# Mutating a nanobody against an EfeO-type cupredoxin-like protein

The target was an EfeO-type cupredoxin-like domain-containing protein from Azospirillum, possibly a single domain of it: MSAAASPTLAGDDPSFIIEFNDGTMSPQRLEVPADTRFELRLVNKGRTPAEFESLPLRKEKVLAPESESFMVIKGLDPGEYPFFDDFHPEAPPAVLVAK

The starting binder was a nanobody (VHH): QVQLQESGGGLVAAGGSLRLSCAASGNIDLIRALGWYRQAPGKERELVASIIDDDLISYADSVKGRFTISRDNAKNTVYLAMASLKPEDTAVYYCAAILPRYYRGRRVPNAGYIYWGQGTQVTVSS

Predicted starting complex, target first:
């Protein structure tokens, strides 16, 4: 499901998808399990670069146009973890919500 | 402000090669991504190749294995080496430069803005 952010299983870890498209990020609010290792799949459908960047997670990943990547997130304390796309300043930031 | 000037286009027979150049000037220290796009008559502009942070390179599927993007930071120039050219590669080729929201801990003015060159025509005869 390339268009929707939903959990999928990838190997042993739960997996969640974030899509970037030339200044949009979907979903704007992504719920993930707290205290649990999981995979984030990052999909750039746009014709310009994108970047997942989160200061509280201390994570960033640059995405070439029309590309995919992933990262593994080790267990998060419950809370909200904002992220933004450094290549598209007009895009509203999105948030990971660990519960 | 960034200014981009393409060169190296022309007429070439199918199977031939060309190298496009894009010279960048102005506030070039703020450029994080450079790319080549092309537009054939009656079609939308499409991505051909990009280079981000001087190391993350991507190509459109239609050109993989035939085209190579590279950058010479000393000359502030990005190149597109084109080999095994086909008639469907006929288009105006545009250089693009993209500035991020933040670069080296600083907010970049007009971040996310794409600067375009004027284009250079590539025509591949069958």
């Amino acid at each position: 499901m390339s268009a929707a952010a939903s959990p999928t299983l990838a190997g042993d870890d739960p997996s969640f998808i974030i899509e970037f498209n030339d200044g949009t990020m979907s979903p704007q609010r992504l719920e993930v399990p707290a205290d649990t290792r999981f995979e984030l799949r990052l999909v750039n459908k746009g014709r310009t670069p994108a970047e997942f960047e989160s200061l509280p997670l201390r994570k960033e990943k640059v995405l070439a146009p029309e590309s995919e990547s992933f990262m593994v997130i080790k267990g998060l304390d419950p809370g909200e973890y904002p992220f933004f796309d450094d290549f598209h300043p007009e895009a509203p930031p999105a948030v990971l919500v660990a519960k | 402000q960034v200014q981009l000037q393409e060169s190296g286009g022309g007429l070439v027979a199918a199977g031939g090669s060309l190298r496009l150049s894009c010279a960048a000037s102005g506030n070039i220290d703020l450029i994080r991504a450079l790319g080549w796009y092309r537009q054939a008559p009656g079609k939308e502009r499409e991505l051909v190749a990009s280079i981000i942070d001087d190391d993350l390179i991507s190509y459109a599927d239609s050109v993989k294995g035939r085209f190579t993007i590279s950058r010479d930071n000393a000359k502030n120039t990005v190149y597109l080496a084109m080999a095994s050219l086909k008639p469907e590669d006929t288009a105006v080729y545009y250089c693009a430069a993209i500035l991020p929201r933040y670069y080296r801990g600083r907010r970049v003015p007009n971040a996310g803005y794409i600067y375009w060159g004027q284009g250079t025509q590539v025509t591949v005869s069958s």

Residues are numbered sequentially along each chain, not by an antibody scheme. Nothing was measured in a laboratory: every structure and every outcome was computed.

The site on the target combined a largely nonpolar patch (Pro49, Val62, Ala64, Pro65 and Phe87) with two acidic residues, Glu51 on a strand and Asp86 in a loop. In the starting binder, Arg32 of CDR1 formed salt bridges to both acids. Ser50, Ile52 and Leu56 of CDR2 lay on the patch, as did framework Leu47. CDR3 ran from target Thr48 to Asp86 and Pro89, while framework Tyr37 and Arg45 hydrogen-bonded to target Arg47. Each candidate was made from the running best, initially this design, and compared with it.

1. Ser50→Pro + Arg101→Ser made predicted affinity fall. Binder Ser50 had rested on target Pro65, while Arg101 had paired its backbone with that of target Asp86 and leaned on Pro89. The candidate could not be placed reliably, so its contacts were unknown. Proline, which lacks a backbone NH, may have disturbed the start of CDR2.

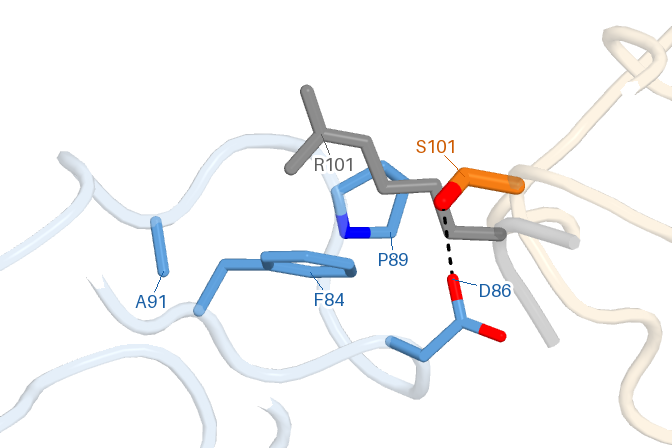
Arg101→Ser beside target Phe84, Asp86 and Pro89, with the old side chain gray, the new one orange and target residues blue. Each close-up shows one of several predicted models, with close polar atoms joined by dashes; the text goes by what most predictions agree on, which may be fewer bonds.

2. With Arg101→His + Gly112→Tyr, predicted affinity fell steeply. Binder Gly112 had only grazed target Phe87 and Pro89, on the loop that Arg101 also contacted. Two new rings may have crowded that loop, but no dependable model of the complex emerged to show it.

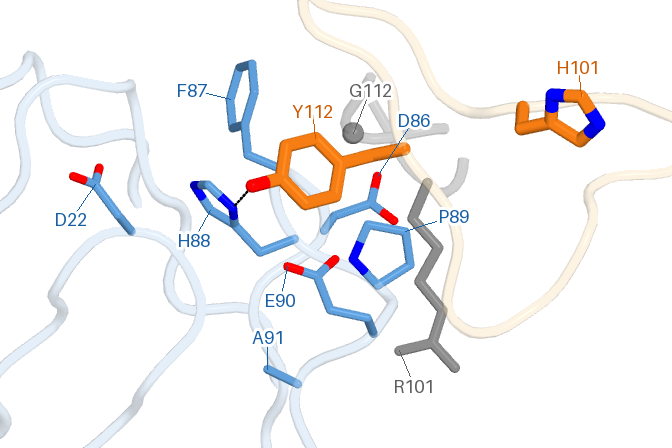
Arg101→His + Gly112→Tyr near target Asp86, Phe87, His88 and Pro89.

3. Pro100→Ser + Arg106→Glu left predicted affinity about level. Binder Ser100 hydrogen-bonded to target Asp86 where proline had simply packed, and position 106 made no lasting contact either way. Binder Tyr113 settled on target Phe87, His88 and Pro89, but Ser50 left target Pro65 and Arg101 lost its backbone pairing. Gains and losses may have cancelled, and the starting design remained the running best.

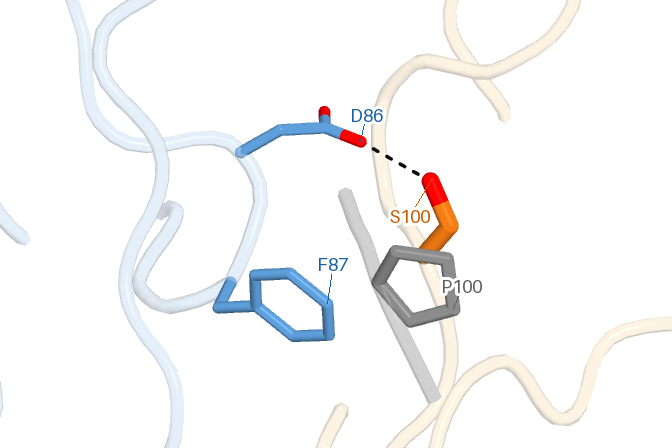
Pro100→Ser beside target Asp86 and Phe87.

4. Ala33→Tyr + Leu56→Ile produced a large rise in predicted affinity. In CDR1, Ala33 had scarcely reached target Pro49 and Phe87, whereas tyrosine lay against Pro49 and Pro65. Aromatic faces pack well on proline rings, a plausible source of the gain. Binder Ile56 kept target Val62 but gave up Ala64, and binder Ser50, Pro100 and Arg101 also shed contacts. Both mutations were carried forward.

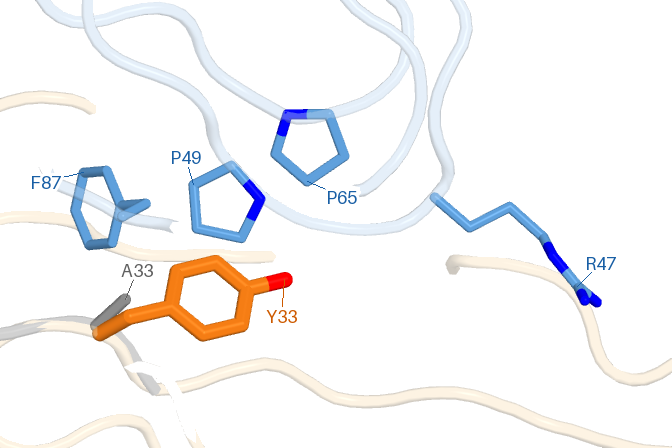
Ala33→Tyr among target Arg47, Pro49, Pro65 and Phe87.

5. After Tyr33→Ala + Ile114→Leu, predicted affinity fell sharply. Binder Ala33 touched target Phe87 instead of the two prolines, and Leu114 in CDR3 only brushed target Thr48, where isoleucine had packed. New hydrogen bonds from binder Arg101 did not compensate. This supported a role for the tyrosine ring, although position 114 may have shared in the loss.

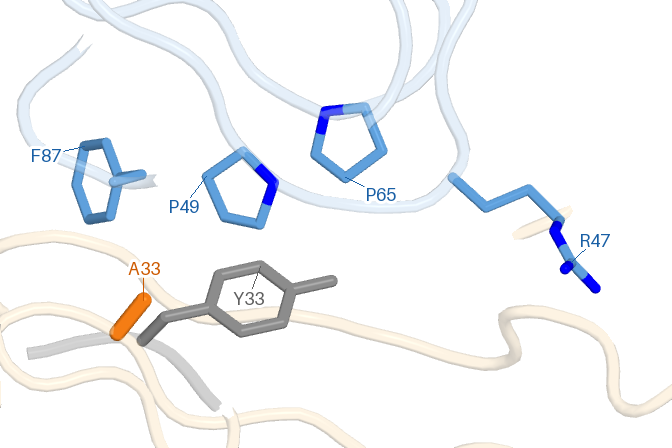
Tyr33→Ala with target Pro49, Pro65 and Phe87.

6. Ile52→Leu + Gly112→Val brought a large fall in predicted affinity. Binder Leu52 kept isoleucine's contacts on the nonpolar patch and added target Leu63, while Val112 packed on target Pro89. However, binder Ile56 lost target Val62, and Ile114 lost target Thr48. The new shapes may have nudged their neighbors off the surface.

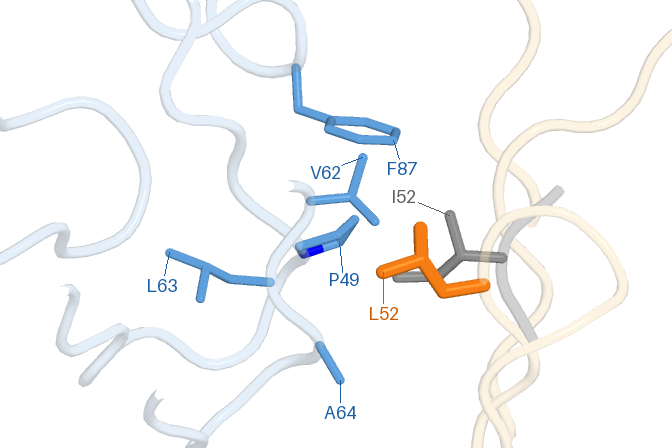
Ile52→Leu against target Pro49, Val62, Leu63, Ala64 and Phe87.

7. With Ile98→Met + Pro100→Ser, predicted affinity rose. In CDR3, Ile98 had packed on target Pro49, and the longer, flexible methionine covered Thr48 as well. Position 100 had no stable contact before or after, but binder Arg101 now packed on target Asp86 and Ala111 on target Pro89. Better reach, a freer loop or both may have helped. This candidate became the running best.

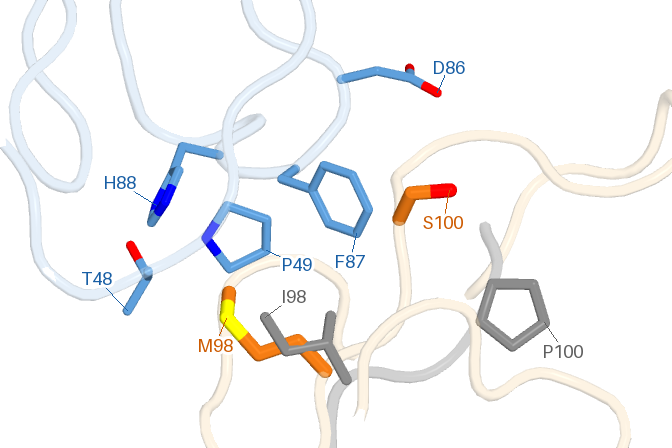
Ile98→Met + Pro100→Ser near target Thr48, Pro49, Asp86 and Phe87.

8. Met98→Leu + Arg101→Ile led to a fall in predicted affinity. Binder Leu98 retained both of methionine's partners. Ile101 still met target Asp86 and Pro89 but missed Phe84, which the longer arginine had reached, and binder Ala111 left target Pro89. A poorer fit along this part of the target was one possible cause.

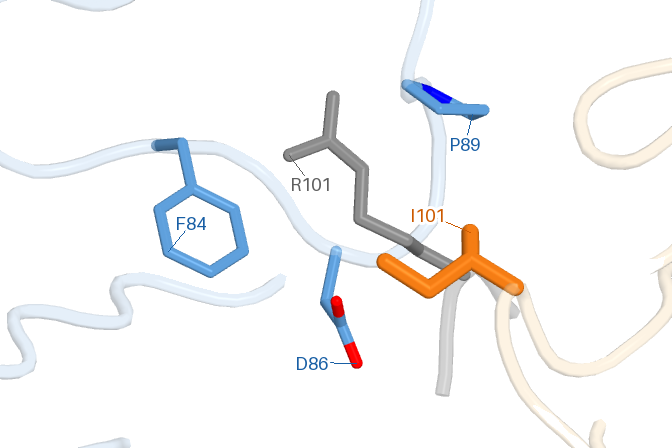
Arg101→Ile beside target Phe84, Asp86 and Pro89.

9. For Ser50→Trp + Met98→Phe, predicted affinity fell a long way. Binder Ser50 had skimmed target Ala64 and Pro65, and Met98 had lain across target Thr48 and Pro49. The large, rigid rings may not have fitted there, although the new complex was too uncertain to reveal a clash.

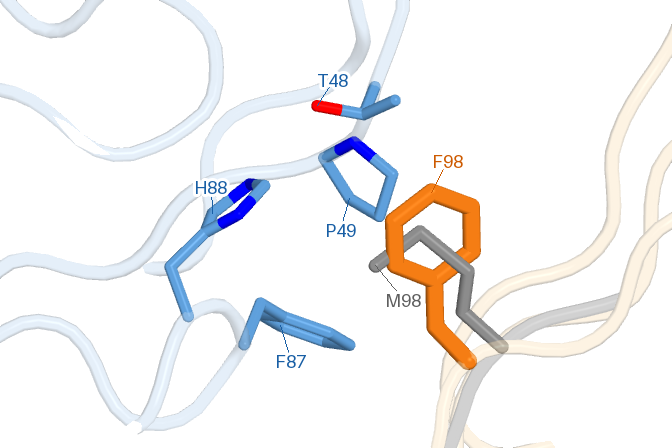
Met98→Phe near target Thr48, Pro49, Phe87 and His88.

10. Tyr33→Arg + Arg101→Tyr caused a steep fall in predicted affinity. Binder Tyr33 had covered target Pro49, Pro65 and Phe87, and Arg101 had lain along target Phe84, Asp86 and Pro89. No trustworthy arrangement was found for the candidate. A charge probably suited the proline surface poorly, but its effect could not be separated from that of Tyr101.

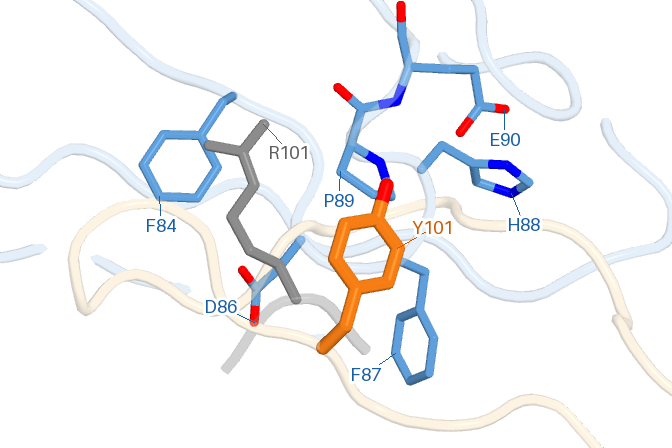
Arg101→Tyr, laid onto the earlier design's pose, near target Phe84, Asp86 and Pro89.

11. With Tyr102→Lys + Ala111→Val, predicted affinity fell. Neither residue at binder position 102 held a steady contact, and Val111 packed on target Pro89 as alanine had. Binder Arg101 lost its packing on target Asp86, but otherwise the contacts explained little.

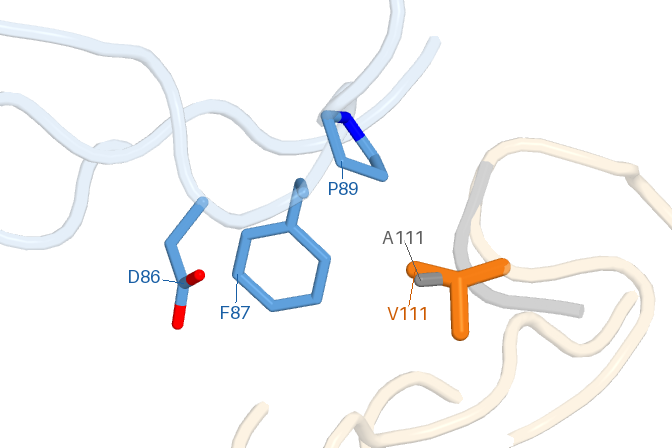
Ala111→Val beside target Asp86, Phe87 and Pro89.

12. Ile56→Pro + Arg101→Tyr made predicted affinity fall sharply. Binder Pro56 lost isoleucine's hold on target Val62, and target Ala64 passed from binder Ile52 to Ile57, suggesting a shifted CDR2. Binder Tyr101 gave up target Phe84 but paired its backbone with Asp86, so that hydrogen bond was no guarantee of improvement.

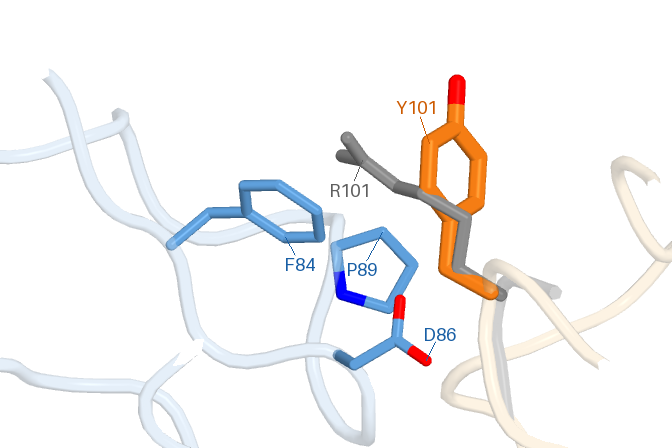
Arg101→Tyr with target Phe84, Asp86 and Pro89.

13. After Arg32→Met + Tyr33→Met, the fall in predicted affinity was large. Uncharged methionine could not replace the salt bridges from binder Arg32 to target Glu51 and Asp86, nor could it offer the target prolines a flat ring at position 33. Either loss might have explained why the binder no longer had a well-defined position.

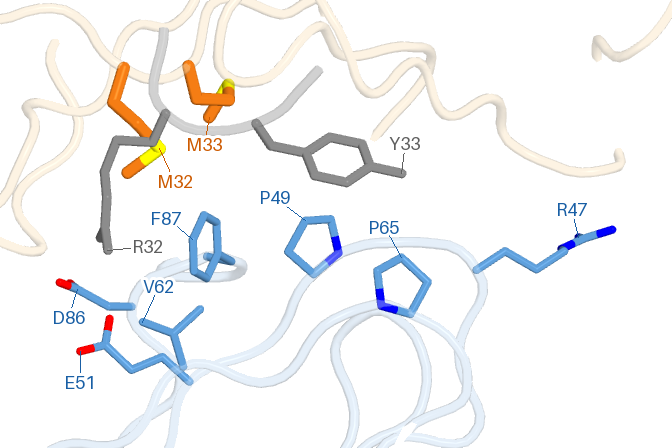
Arg32→Met + Tyr33→Met near target Pro49, Glu51, Pro65, Asp86 and Phe87.

14. Tyr33→Phe + Gly112→Trp gave a fall in predicted affinity. Binder Phe33 kept target Pro49 and Pro65 but not Phe87. Trp112 packed on target Pro89, which glycine had only skirted, while binder Ala111 lost that contact. The cost could have come from the missing hydroxyl or from tryptophan displacing its neighbor.

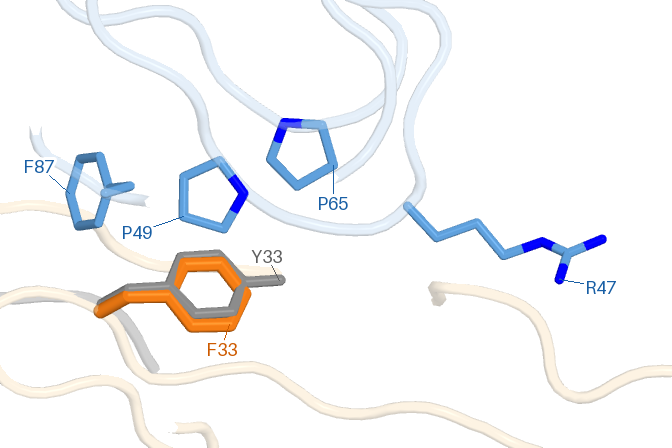
Tyr33→Phe among target Arg47, Pro49, Pro65 and Phe87.

15. With Ser58→Ile + Tyr102→His, predicted affinity fell greatly. Ile58 in CDR2 turned a glancing contact with target Ala64 into packing, and binder His102, unlike the tyrosine, hydrogen-bonded to target Asp86. Meanwhile, binder Arg32 lost its salt bridge to that aspartate and Arg101 its packing there. Histidine may have competed with a more valuable partner for the same acid.

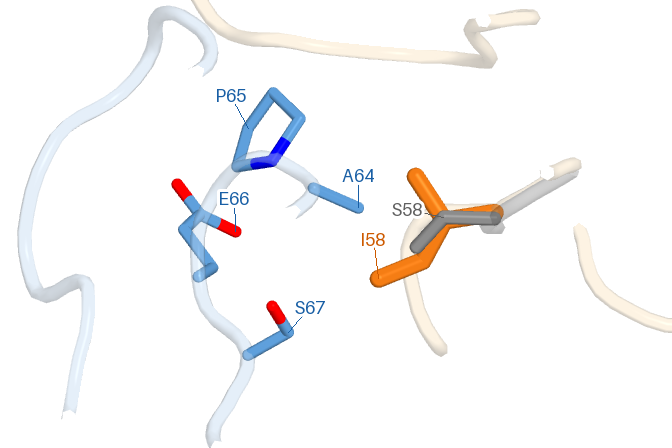
Ser58→Ile beside target Ala64, Pro65, Glu66 and Ser67.

16. Ser100→Gly + Arg101→Gly made predicted affinity rise. Binder Gly100 only brushed target Asp86, but Gly101 traded arginine's packing for backbone hydrogen bonds to that residue. Binder Tyr102 took over target Phe84, and Arg107 reached target Pro89. Glycine permits backbone angles that other residues resist, which probably let CDR3 settle closer. Both mutations entered the running best.

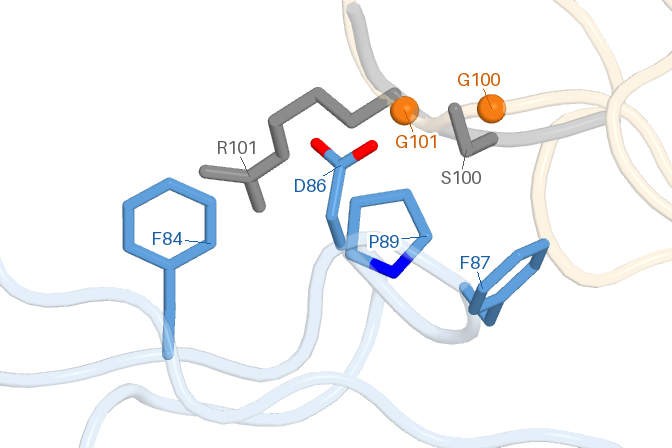
Ser100→Gly + Arg101→Gly near target Phe84, Asp86, Phe87 and Pro89.

17. For Arg32→Pro + Gly100→Asp, predicted affinity fell steeply. Proline removed the binder's salt bridges to target Glu51 and Asp86, and aspartate added a negative charge where Gly100 had bordered that same Asp86. Attraction may have turned into repulsion, though the model was too uncertain to assign new contacts.

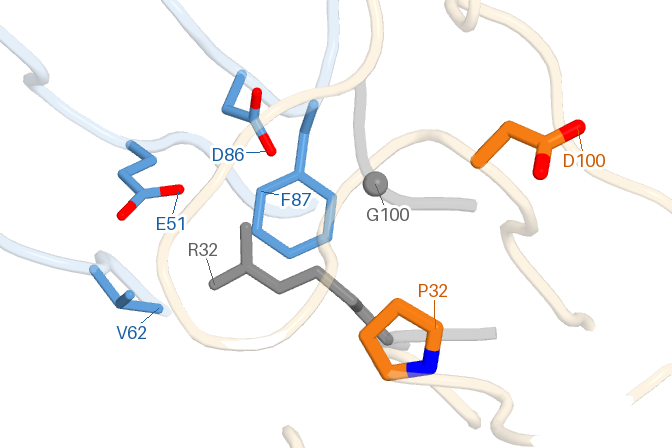
Arg32→Pro + Gly100→Asp, laid onto the earlier design's pose, with target Glu51, Asp86 and Phe87.

18. Ile52→Ala + Leu99→Val resulted in a large fall in predicted affinity. Binder Ile52 had spanned target Val62, Ala64 and Phe87, whereas Leu99 in CDR3 had made only faint contact with target Asp86 and Phe87. Alanine may have left a hollow over the nonpolar patch, but there was no reliable complex in which to check.

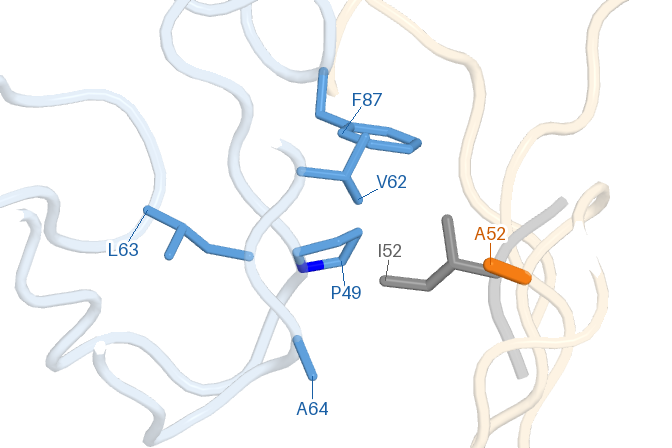
Ile52→Ala, laid onto the earlier design's pose, near target Val62, Ala64 and Phe87.

19. With Ile52→Asp + Ala111→Gly, predicted affinity fell sharply. The binder sat differently, with Asp52 forming a salt bridge to target Lys61 and a hydrogen bond to Ser69. Binder Gly111 lacked alanine's contact with target Pro89 and merely grazed Phe87. Burying a carboxylate on a nonpolar surface is costly, which may have driven the move.

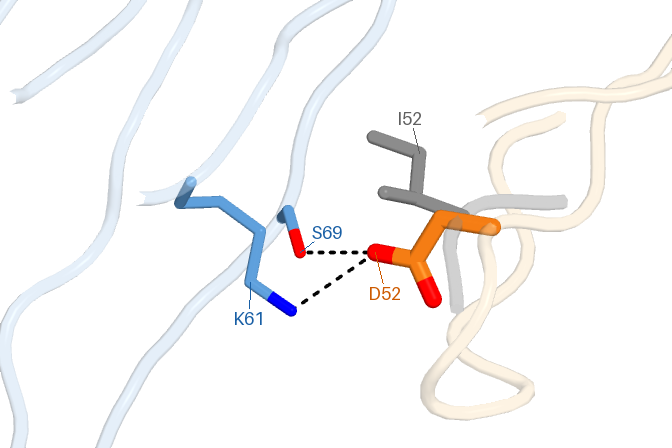
Ile52→Asp beside target Lys61 and Ser69, with the old binder laid onto the new pose.

The best design overall was candidate 16, with a confidently modelled interface and a predicted affinity far above that of the start. It carried Ala33→Tyr + Leu56→Ile + Ile98→Met + Pro100→Gly + Arg101→Gly.

Its sequence was: QVQLQESGGGLVAAGGSLRLSCAASGNIDLIRYLGWYRQAPGKERELVASIIDDDIISYADSVKGRFTISRDNAKNTVYLAMASLKPEDTAVYYCAAMLGGYYRGRRVPNAGYIYWGQGTQVTVSS

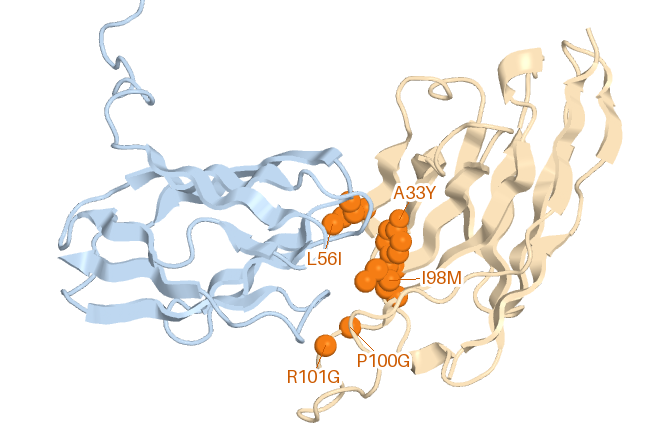
The whole final complex, with the target pale blue, the binder pale orange and side chains that differ from the start as orange spheres.

Against this target, the predictions favored a positive charge for the acidic pair, surrounded by closely fitted nonpolar packing. On the binder, that meant arginine at 32 to bridge target Glu51 and Asp86, and tyrosine at 33 to cover target Pro49 and Pro65. Isoleucines at 52 and 56 suited the patch around target Val62, while flexible methionine at 98 and isoleucine at 114 met target Thr48. Glycines at 100 and 101 accompanied backbone bonding to target Asp86, with binder Tyr102 on target Phe84 and binder Arg107 and Ala111 on target Pro89. Framework Tyr37, Arg45 and Leu47 completed the interface but were never varied.

The predictions disfavored candidates that removed binder Arg32 or Tyr33, shrank, reshaped or charged Ile52, put proline into CDR2, or added bulk at 50, 111 or 112. Because mutations always came in pairs, these preferences remained inferences about individual positions. New contacts alone were a poor guide, since several candidates gained them while losing established ones, and their predicted affinity fell.